# Side-chain swaps in a minibinder for pyridoxamine 5'-phosphate oxidase

The target is pyridoxamine 5'-phosphate oxidase from Alcaligenaceae.

Target sequence: MSEQSELLKHLQQLLRSKRSASFATLTNQGEPFVSMVPFAIDTQHAHFVIHISEFAAHTRYLLQRPTASLMLCTSEEEDKPVHDLSRVTFQVNAIAQERGTTSWAYYRDVYLNRFPDVEFMTHFKDFNFFALEITRIRQVAGFGAAKTLDVSEVQSLIKTL

Starting binder: NEADDPFSPAGDRRINRIAEILVKPGLKYLLKKRGLDPDNSKDKKKVEALLKSIQRIIRFYLN

Every structure here is a prediction, and each reported effect rests on a computed assessment of the interface, not on measurement.

## R14->F/S53->K

The mutant R14->F/S53->K ranks far better than the starting binder. On the binder's first helix, R14 lay against target F55 but brought its positive charge close to target R60. Phenylalanine keeps the contact without the repulsion. On the second helix, S53 had no steady partner, whereas lysine forms a salt bridge with target D117. Either swap may explain the gain, and both carry forward in the best design so far.

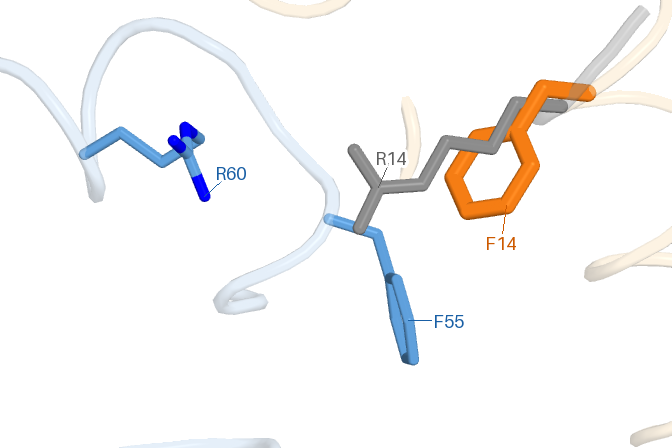
R14->F near target F55 and R60, with the old side chain gray, the new one orange and target residues blue. These views use one predicted model apiece and draw its polar contacts as dashes; a bond that most other predictions lack is treated as absent in the text.

## I18->Y/I57->L/Y61->P

Against the best design so far, I18->Y/I57->L/Y61->P ranks far worse, and no reliable binding pose emerges. Binder I18 touched target F55, I57 sat against target V118, F120 and M121, and Y61 met target H51, V118, M121 and F127. Proline removes that aromatic ring and tends to disrupt helices, making it a plausible culprit.

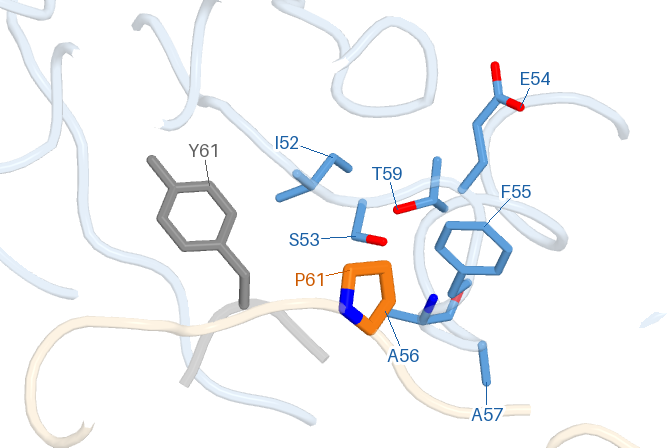
Y61->P, laid onto the earlier design's pose, near target S53, F55 and A57.

## D4->H/R59->Y

D4->H/R59->Y is expected to reduce affinity. In the binder's N-terminal loop, histidine trades aspartate's salt bridge to target R60 for packing and a backbone hydrogen bond with that residue. Binder position 59 has no steady contact before or after. The lost charge pair might matter, but the swaps are not separated.

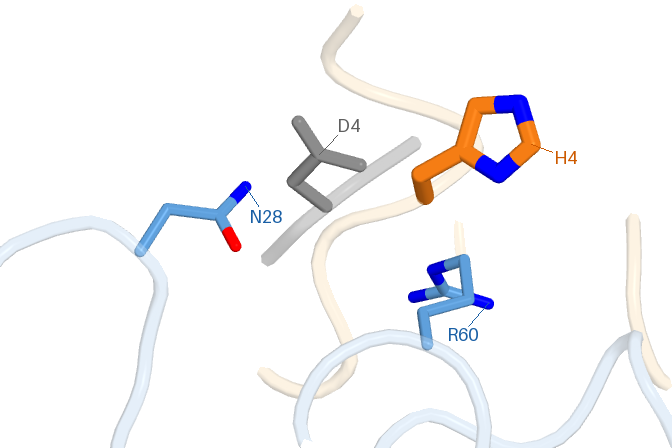
D4->H beside target N28 and R60.

## G26->A/Y29->W/I54->M

G26->A/Y29->W/I54->M is expected to hurt greatly. Alanine rests on target F120 and F124, which glycine only grazed, and methionine keeps isoleucine's contact with target F120. Tryptophan preserves the packing of binder Y29 but loses its hydrogen bonds to target E119 and H123, suggesting that this site needs more than an aromatic ring.

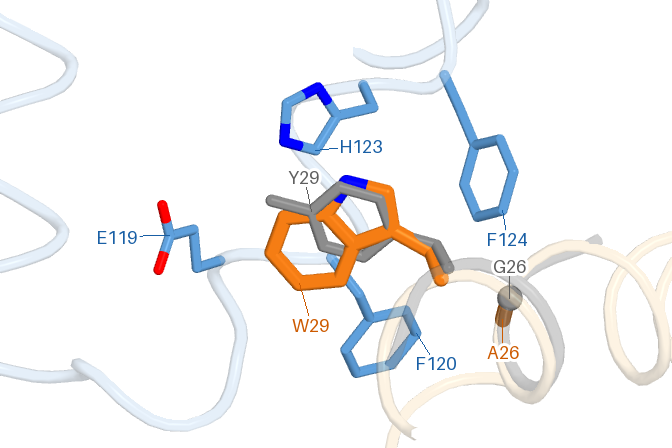
Y29->W and G26->A against target E119, F120, H123 and F124.

## Y29->Q/Y61->I

With Y29->Q/Y61->I, the binder ranks far worse and cannot be placed with confidence. Glutamine can form hydrogen bonds but lacks the ring that lay on target F120 and H123. Isoleucine is hydrophobic but cannot make tyrosine's hydrogen bond to target H51. Each keeps only part of tyrosine's chemistry, which may be too little.

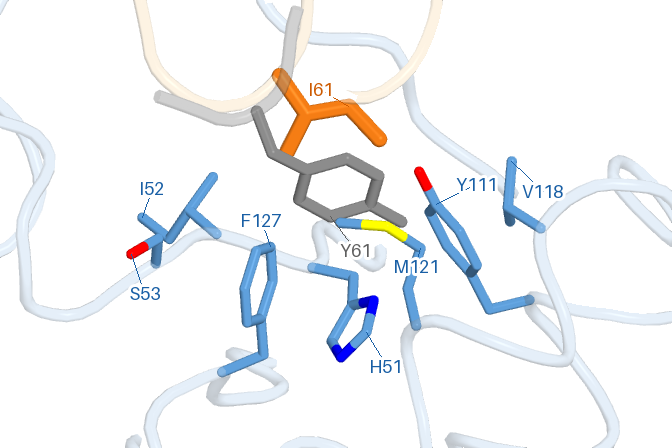
Y61->I among target H51, Y111, V118, M121 and F127.

## P6->S/F60->Y/Y61->H

A large drop in affinity is predicted for P6->S/F60->Y/Y61->H, whose pose is uncertain. Binder P6 rested on target F33 and A57, and binder F60 on target M36 and P38. All three replacements are more polar, which probably suits these largely hydrophobic surfaces poorly.

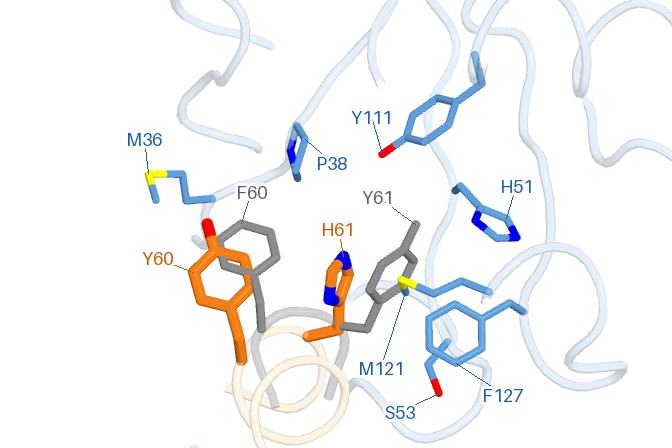
Y61->H and F60->Y near target M36, P38, H51 and F127.

## L22->K/S41->G

L22->K/S41->G leaves the ranking about the same and is not kept. Lysine's hydrocarbon stem takes over leucine's packing on target F124 and F127, while its charged tip pairs with target D126. Binder position 41 stays uninvolved. Elsewhere, binder D4 loses its salt bridge to target R60, which may offset the new one.

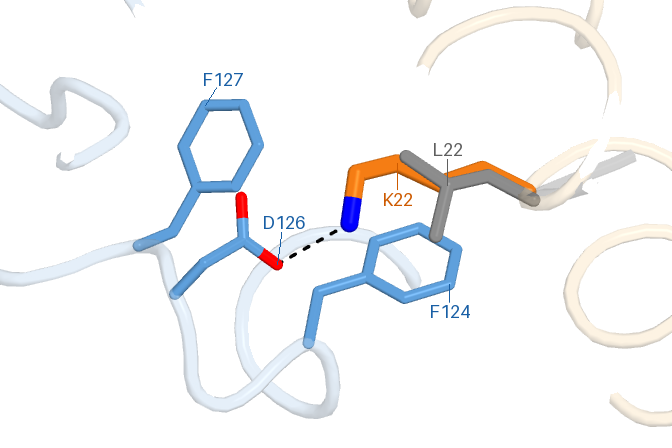
L22->K beside target F124, D126 and F127.

## D4->F/P6->Y/L22->Y

The mutant D4->F/P6->Y/L22->Y ranks far worse. Binder Y6 gains hydrogen bonds to target R60 and the backbone of target F55, and binder Y22 gains one to target S53. However, F4 abandons target R60, Y6 gives up target F33, and binder I15 and L62 leave target F55. The new bonds apparently cannot repay these losses.

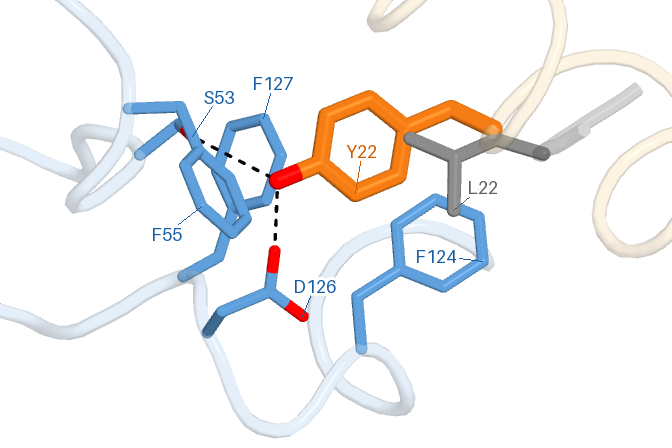
L22->Y among target S53, F55, F124, D126 and F127.

## F14->R/K42->D

F14->R/K42->D is expected to hurt. The restored arginine again sits near target R60, and phenylalanine's packing on target F55 is lost. Binder position 42 has no steady contact with either side chain, so the result points toward phenylalanine at 14, although an indirect effect of the charge reversal remains possible.

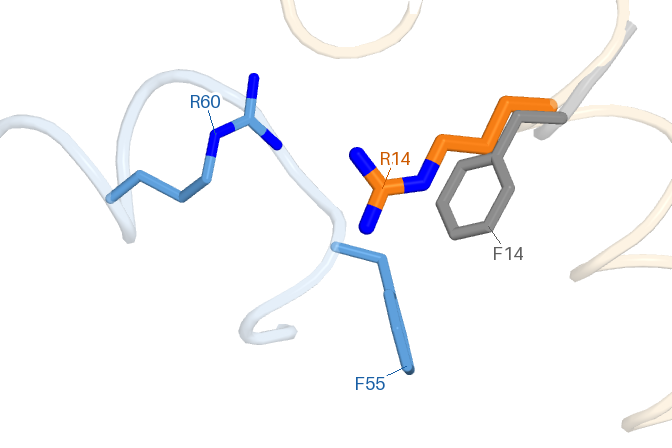
F14->R near target F55 and R60.

## L22->P/I58->T/L62->M

L22->P/I58->T/L62->M ranks far worse, with no dependable pose. Proline interrupts the first helix where leucine met target F124 and F127. Threonine puts a hydroxyl where isoleucine touched target F120 and M121, and flexible methionine replaces the leucine on target F55. Helix distortion and poorer hydrophobic packing are both plausible causes.

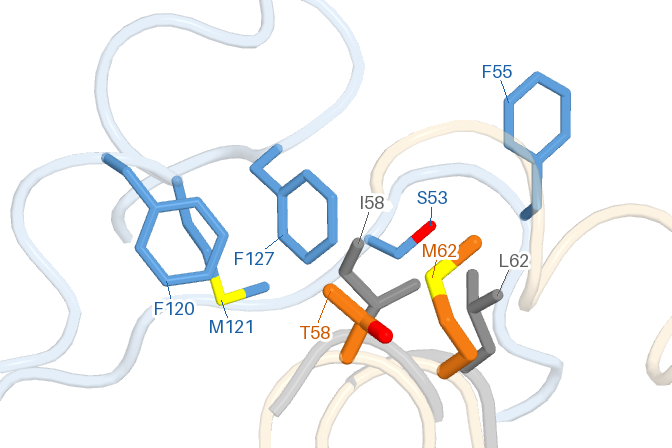
L62->M and I58->T near target F55, F120, M121 and F127.

## F7->L/F60->L

F7->L/F60->L is expected to reduce affinity sharply, and its placement is unreliable. Binder F7 lay on target F33, and binder F60 on target M36 and P38. Leucine is also hydrophobic, so at least one site seems to need the reach or flat face of a ring.

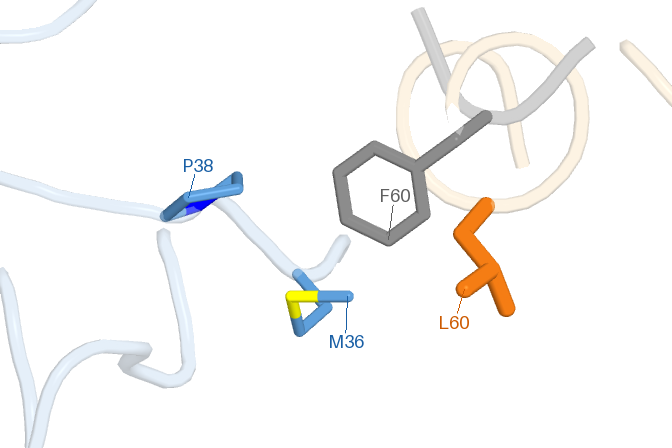
F60->L beside target M36 and P38.

## I54->L/F60->Y/Y61->F

The ranking falls far with I54->L/F60->Y/Y61->F, and no trustworthy pose is found. Leucine shifts the branch point of the side chain on target F120. Binder position 60 gains a hydroxyl near nonpolar target M36 and P38, while position 61 loses the hydroxyl available to target H51. Even conservative swaps can be costly together.

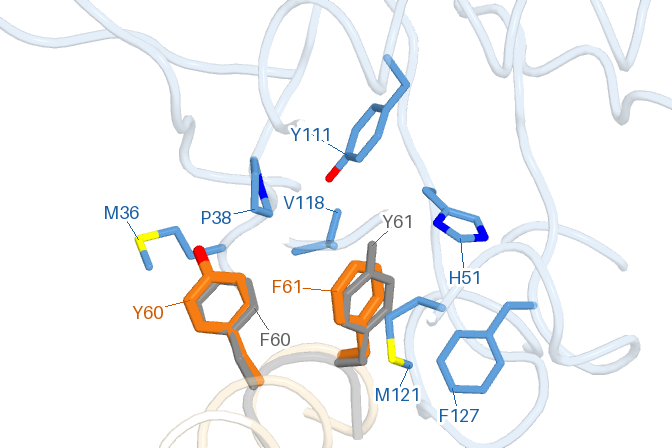
Y61->F and F60->Y near target M36, P38, H51 and Y111.

## D4->L/L27->Y

D4->L/L27->Y is expected to hurt badly and yields no clear pose. Leucine cannot replace aspartate's salt bridge to target R60, while binder L27 had no steady target contact to lose. As with phenylalanine, a nonpolar side chain at position 4 may be a poor partner for the arginine.

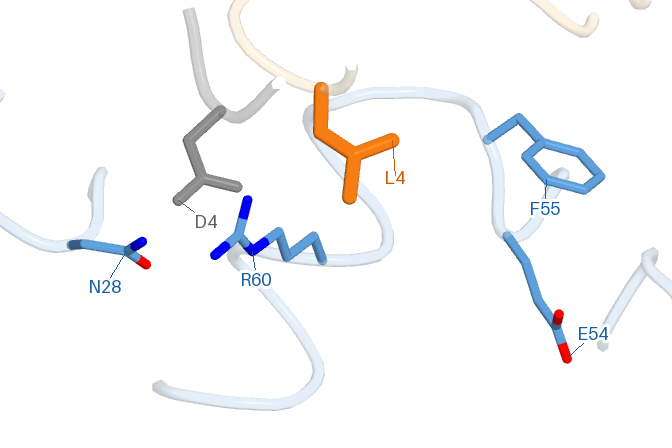
D4->L near target N28, E54, F55 and R60.

## Y29->N/F60->W/Y61->S

Y29->N/F60->W/Y61->S ranks far worse. Tryptophan extends the contact with target M36 and P38 to V37, but asparagine loses all of Y29's steady contacts, and serine retains only target F127. Binder R13 and R17 take the place of F14 and I15 on target F55. This rearrangement suggests that the tyrosines help hold the binder in register.

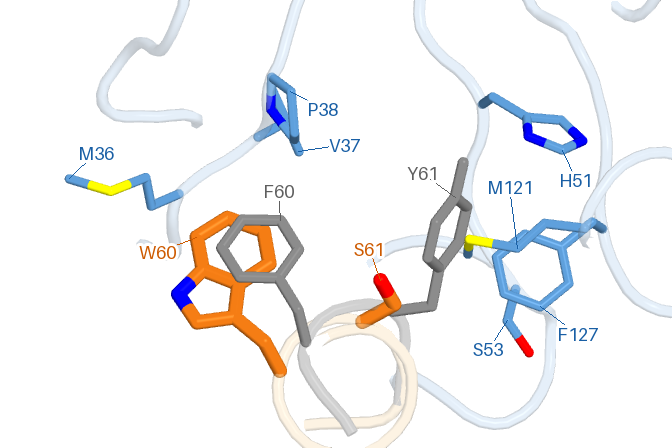
Y61->S and F60->W near target M36, V37, P38 and F127.

## D4->H/L22->K/G26->A

D4->H/L22->K/G26->A is expected to enhance affinity and becomes the best design so far. Histidine replaces the salt bridge to target R60 with packing and both side-chain and backbone hydrogen bonds. Lysine stays on target F124, leaves F127 and pairs with D126. Alanine's methyl group reaches target F120 and may also steady the helix. Binder Y61 switches its hydrogen bond from target H51 to Y111.

Each swap appeared earlier in a mutant that brought no gain, so its value seems to depend on the accompanying swaps. All three carry forward.

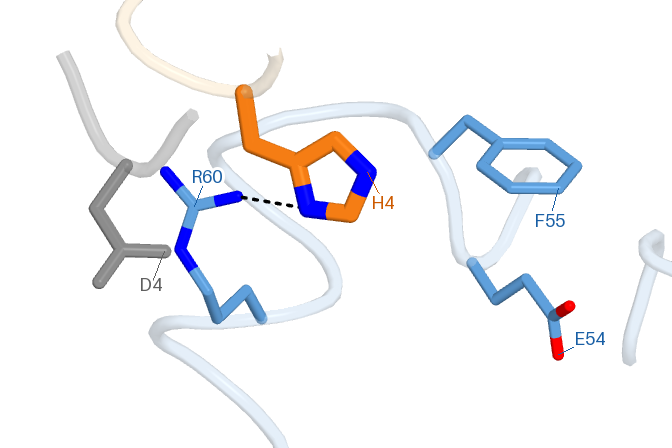
D4->H near target E54, F55 and R60, with the old binder laid onto the new pose.

## H4->D/F14->R/K22->L

The reversions H4->D/F14->R/K22->L rank worse than the best design so far. Aspartate keeps packing and a backbone hydrogen bond with target R60 but makes no side-chain bond. Arginine only brushes target F55, and leucine regains target F127 while losing the salt bridge to D126. This supports the replaced residues as a group.

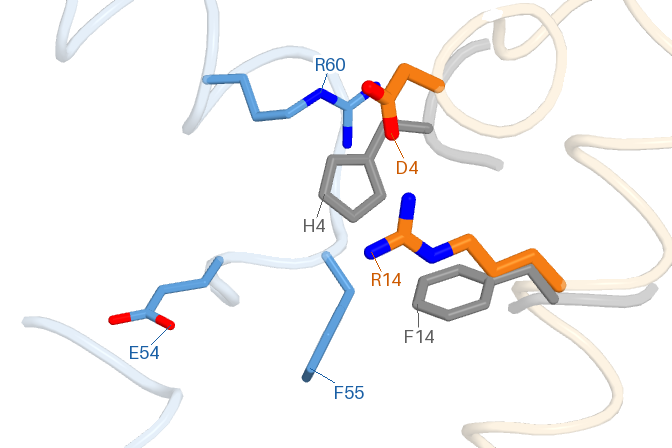
H4->D and F14->R near target E54, F55 and R60.

## F7->H/I15->P/K53->M

F7->H/I15->P/K53->M is expected to reduce affinity. Histidine loses phenylalanine's contact with target F33, and proline, a poor helix former, loses isoleucine's contact with target F55. Methionine still lies against target D117 but has no charge to pair with it. Any of these losses could contribute.

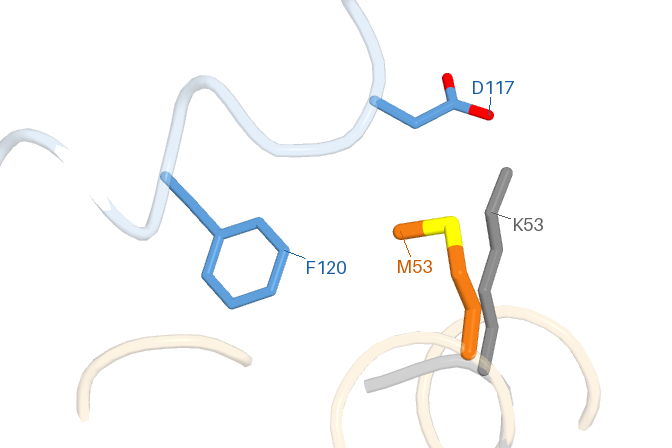
K53->M beside target D117 and F120.

## A26->L/K33->R

A26->L/K33->R ranks far worse. Leucine touches target F124 as well as F120, but neighbouring binder Y29 loses hold of target E119 and F120. Arginine, despite its charge, does not keep lysine's salt bridge to target E119. The bulkier leucine may push this part of the helix away.

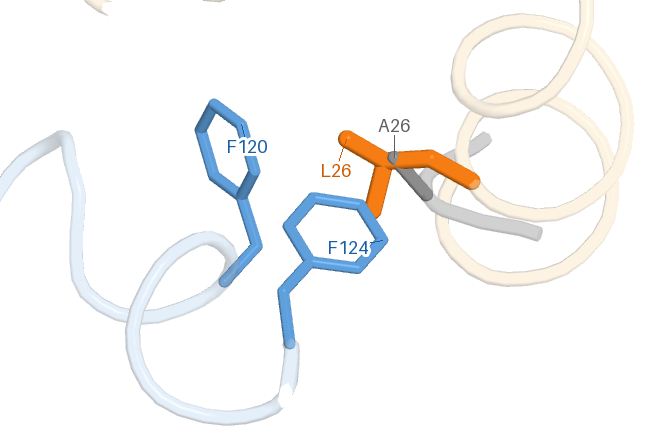
A26->L against target F120 and F124.

## F7->Y/I57->N/F60->L

F7->Y/I57->N/F60->L is expected to hurt substantially. Tyrosine keeps the contact with target F33. Polar asparagine, however, only skims target V118 and F120 and loses M121, while leucine no longer holds target M36 and P38. Lost hydrophobic packing along the second helix is the likely explanation.

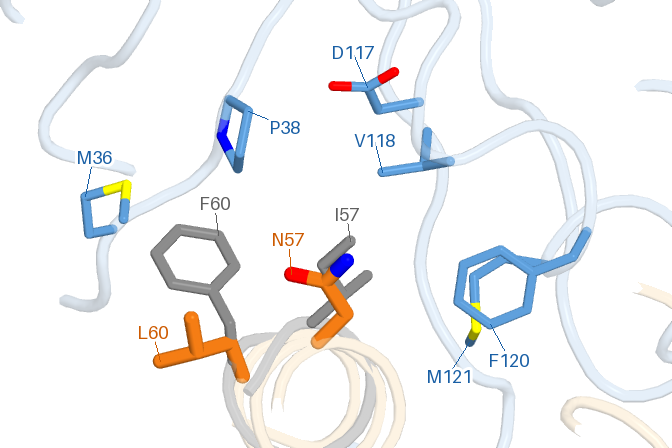
I57->N and F60->L near target M36, P38, V118, F120 and M121.

## The best design overall

The best design carries D4->H/R14->F/L22->K/G26->A/S53->K. It ranks far better than the starting binder, and its interface is predicted with confidence.

Final binder: NEAHDPFSPAGDRFINRIAEIKVKPALKYLLKKRGLDPDNSKDKKKVEALLKKIQRIIRFYLN

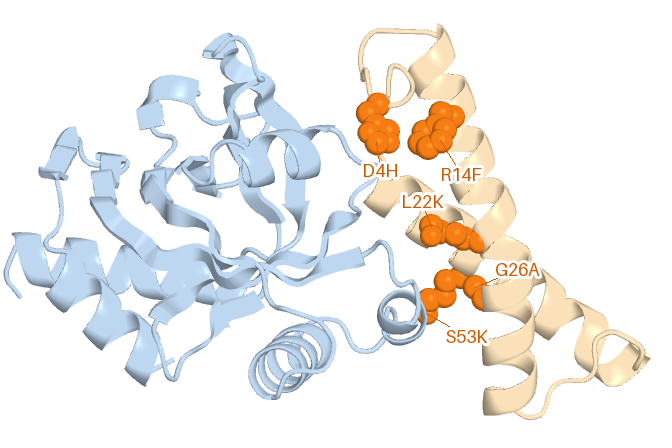
The final complex, with the target pale blue, the binder pale orange and side chains that differ from the start as orange spheres.

## What this target wants from a binder

The predictions favor broad hydrophobic coverage. Binder A26, L30, I54, I57 and I58 gather around target F120, with the last two also on M121. Binder F14, I15 and I18 cover target F55, P6 and F7 meet target F33, and F60 lies on target M36 and P38. Tyrosine is favored at binder positions 29 and 61, where it combines packing with hydrogen bonds, the first to target E119 and H123 and the second to target Y111. Every mutant replacing F60 or either tyrosine ranks far worse, though always alongside other swaps.

Around this core, the predictions favor lysines at binder positions 22, 33 and 53, facing target D126, E119 and D117, and histidine at 4, in combination with K22 and A26, facing target R60. They disfavor arginine at 14, nonpolar residues at 4, bulk at 26, polar replacements on the hydrophobic face and proline within the helices.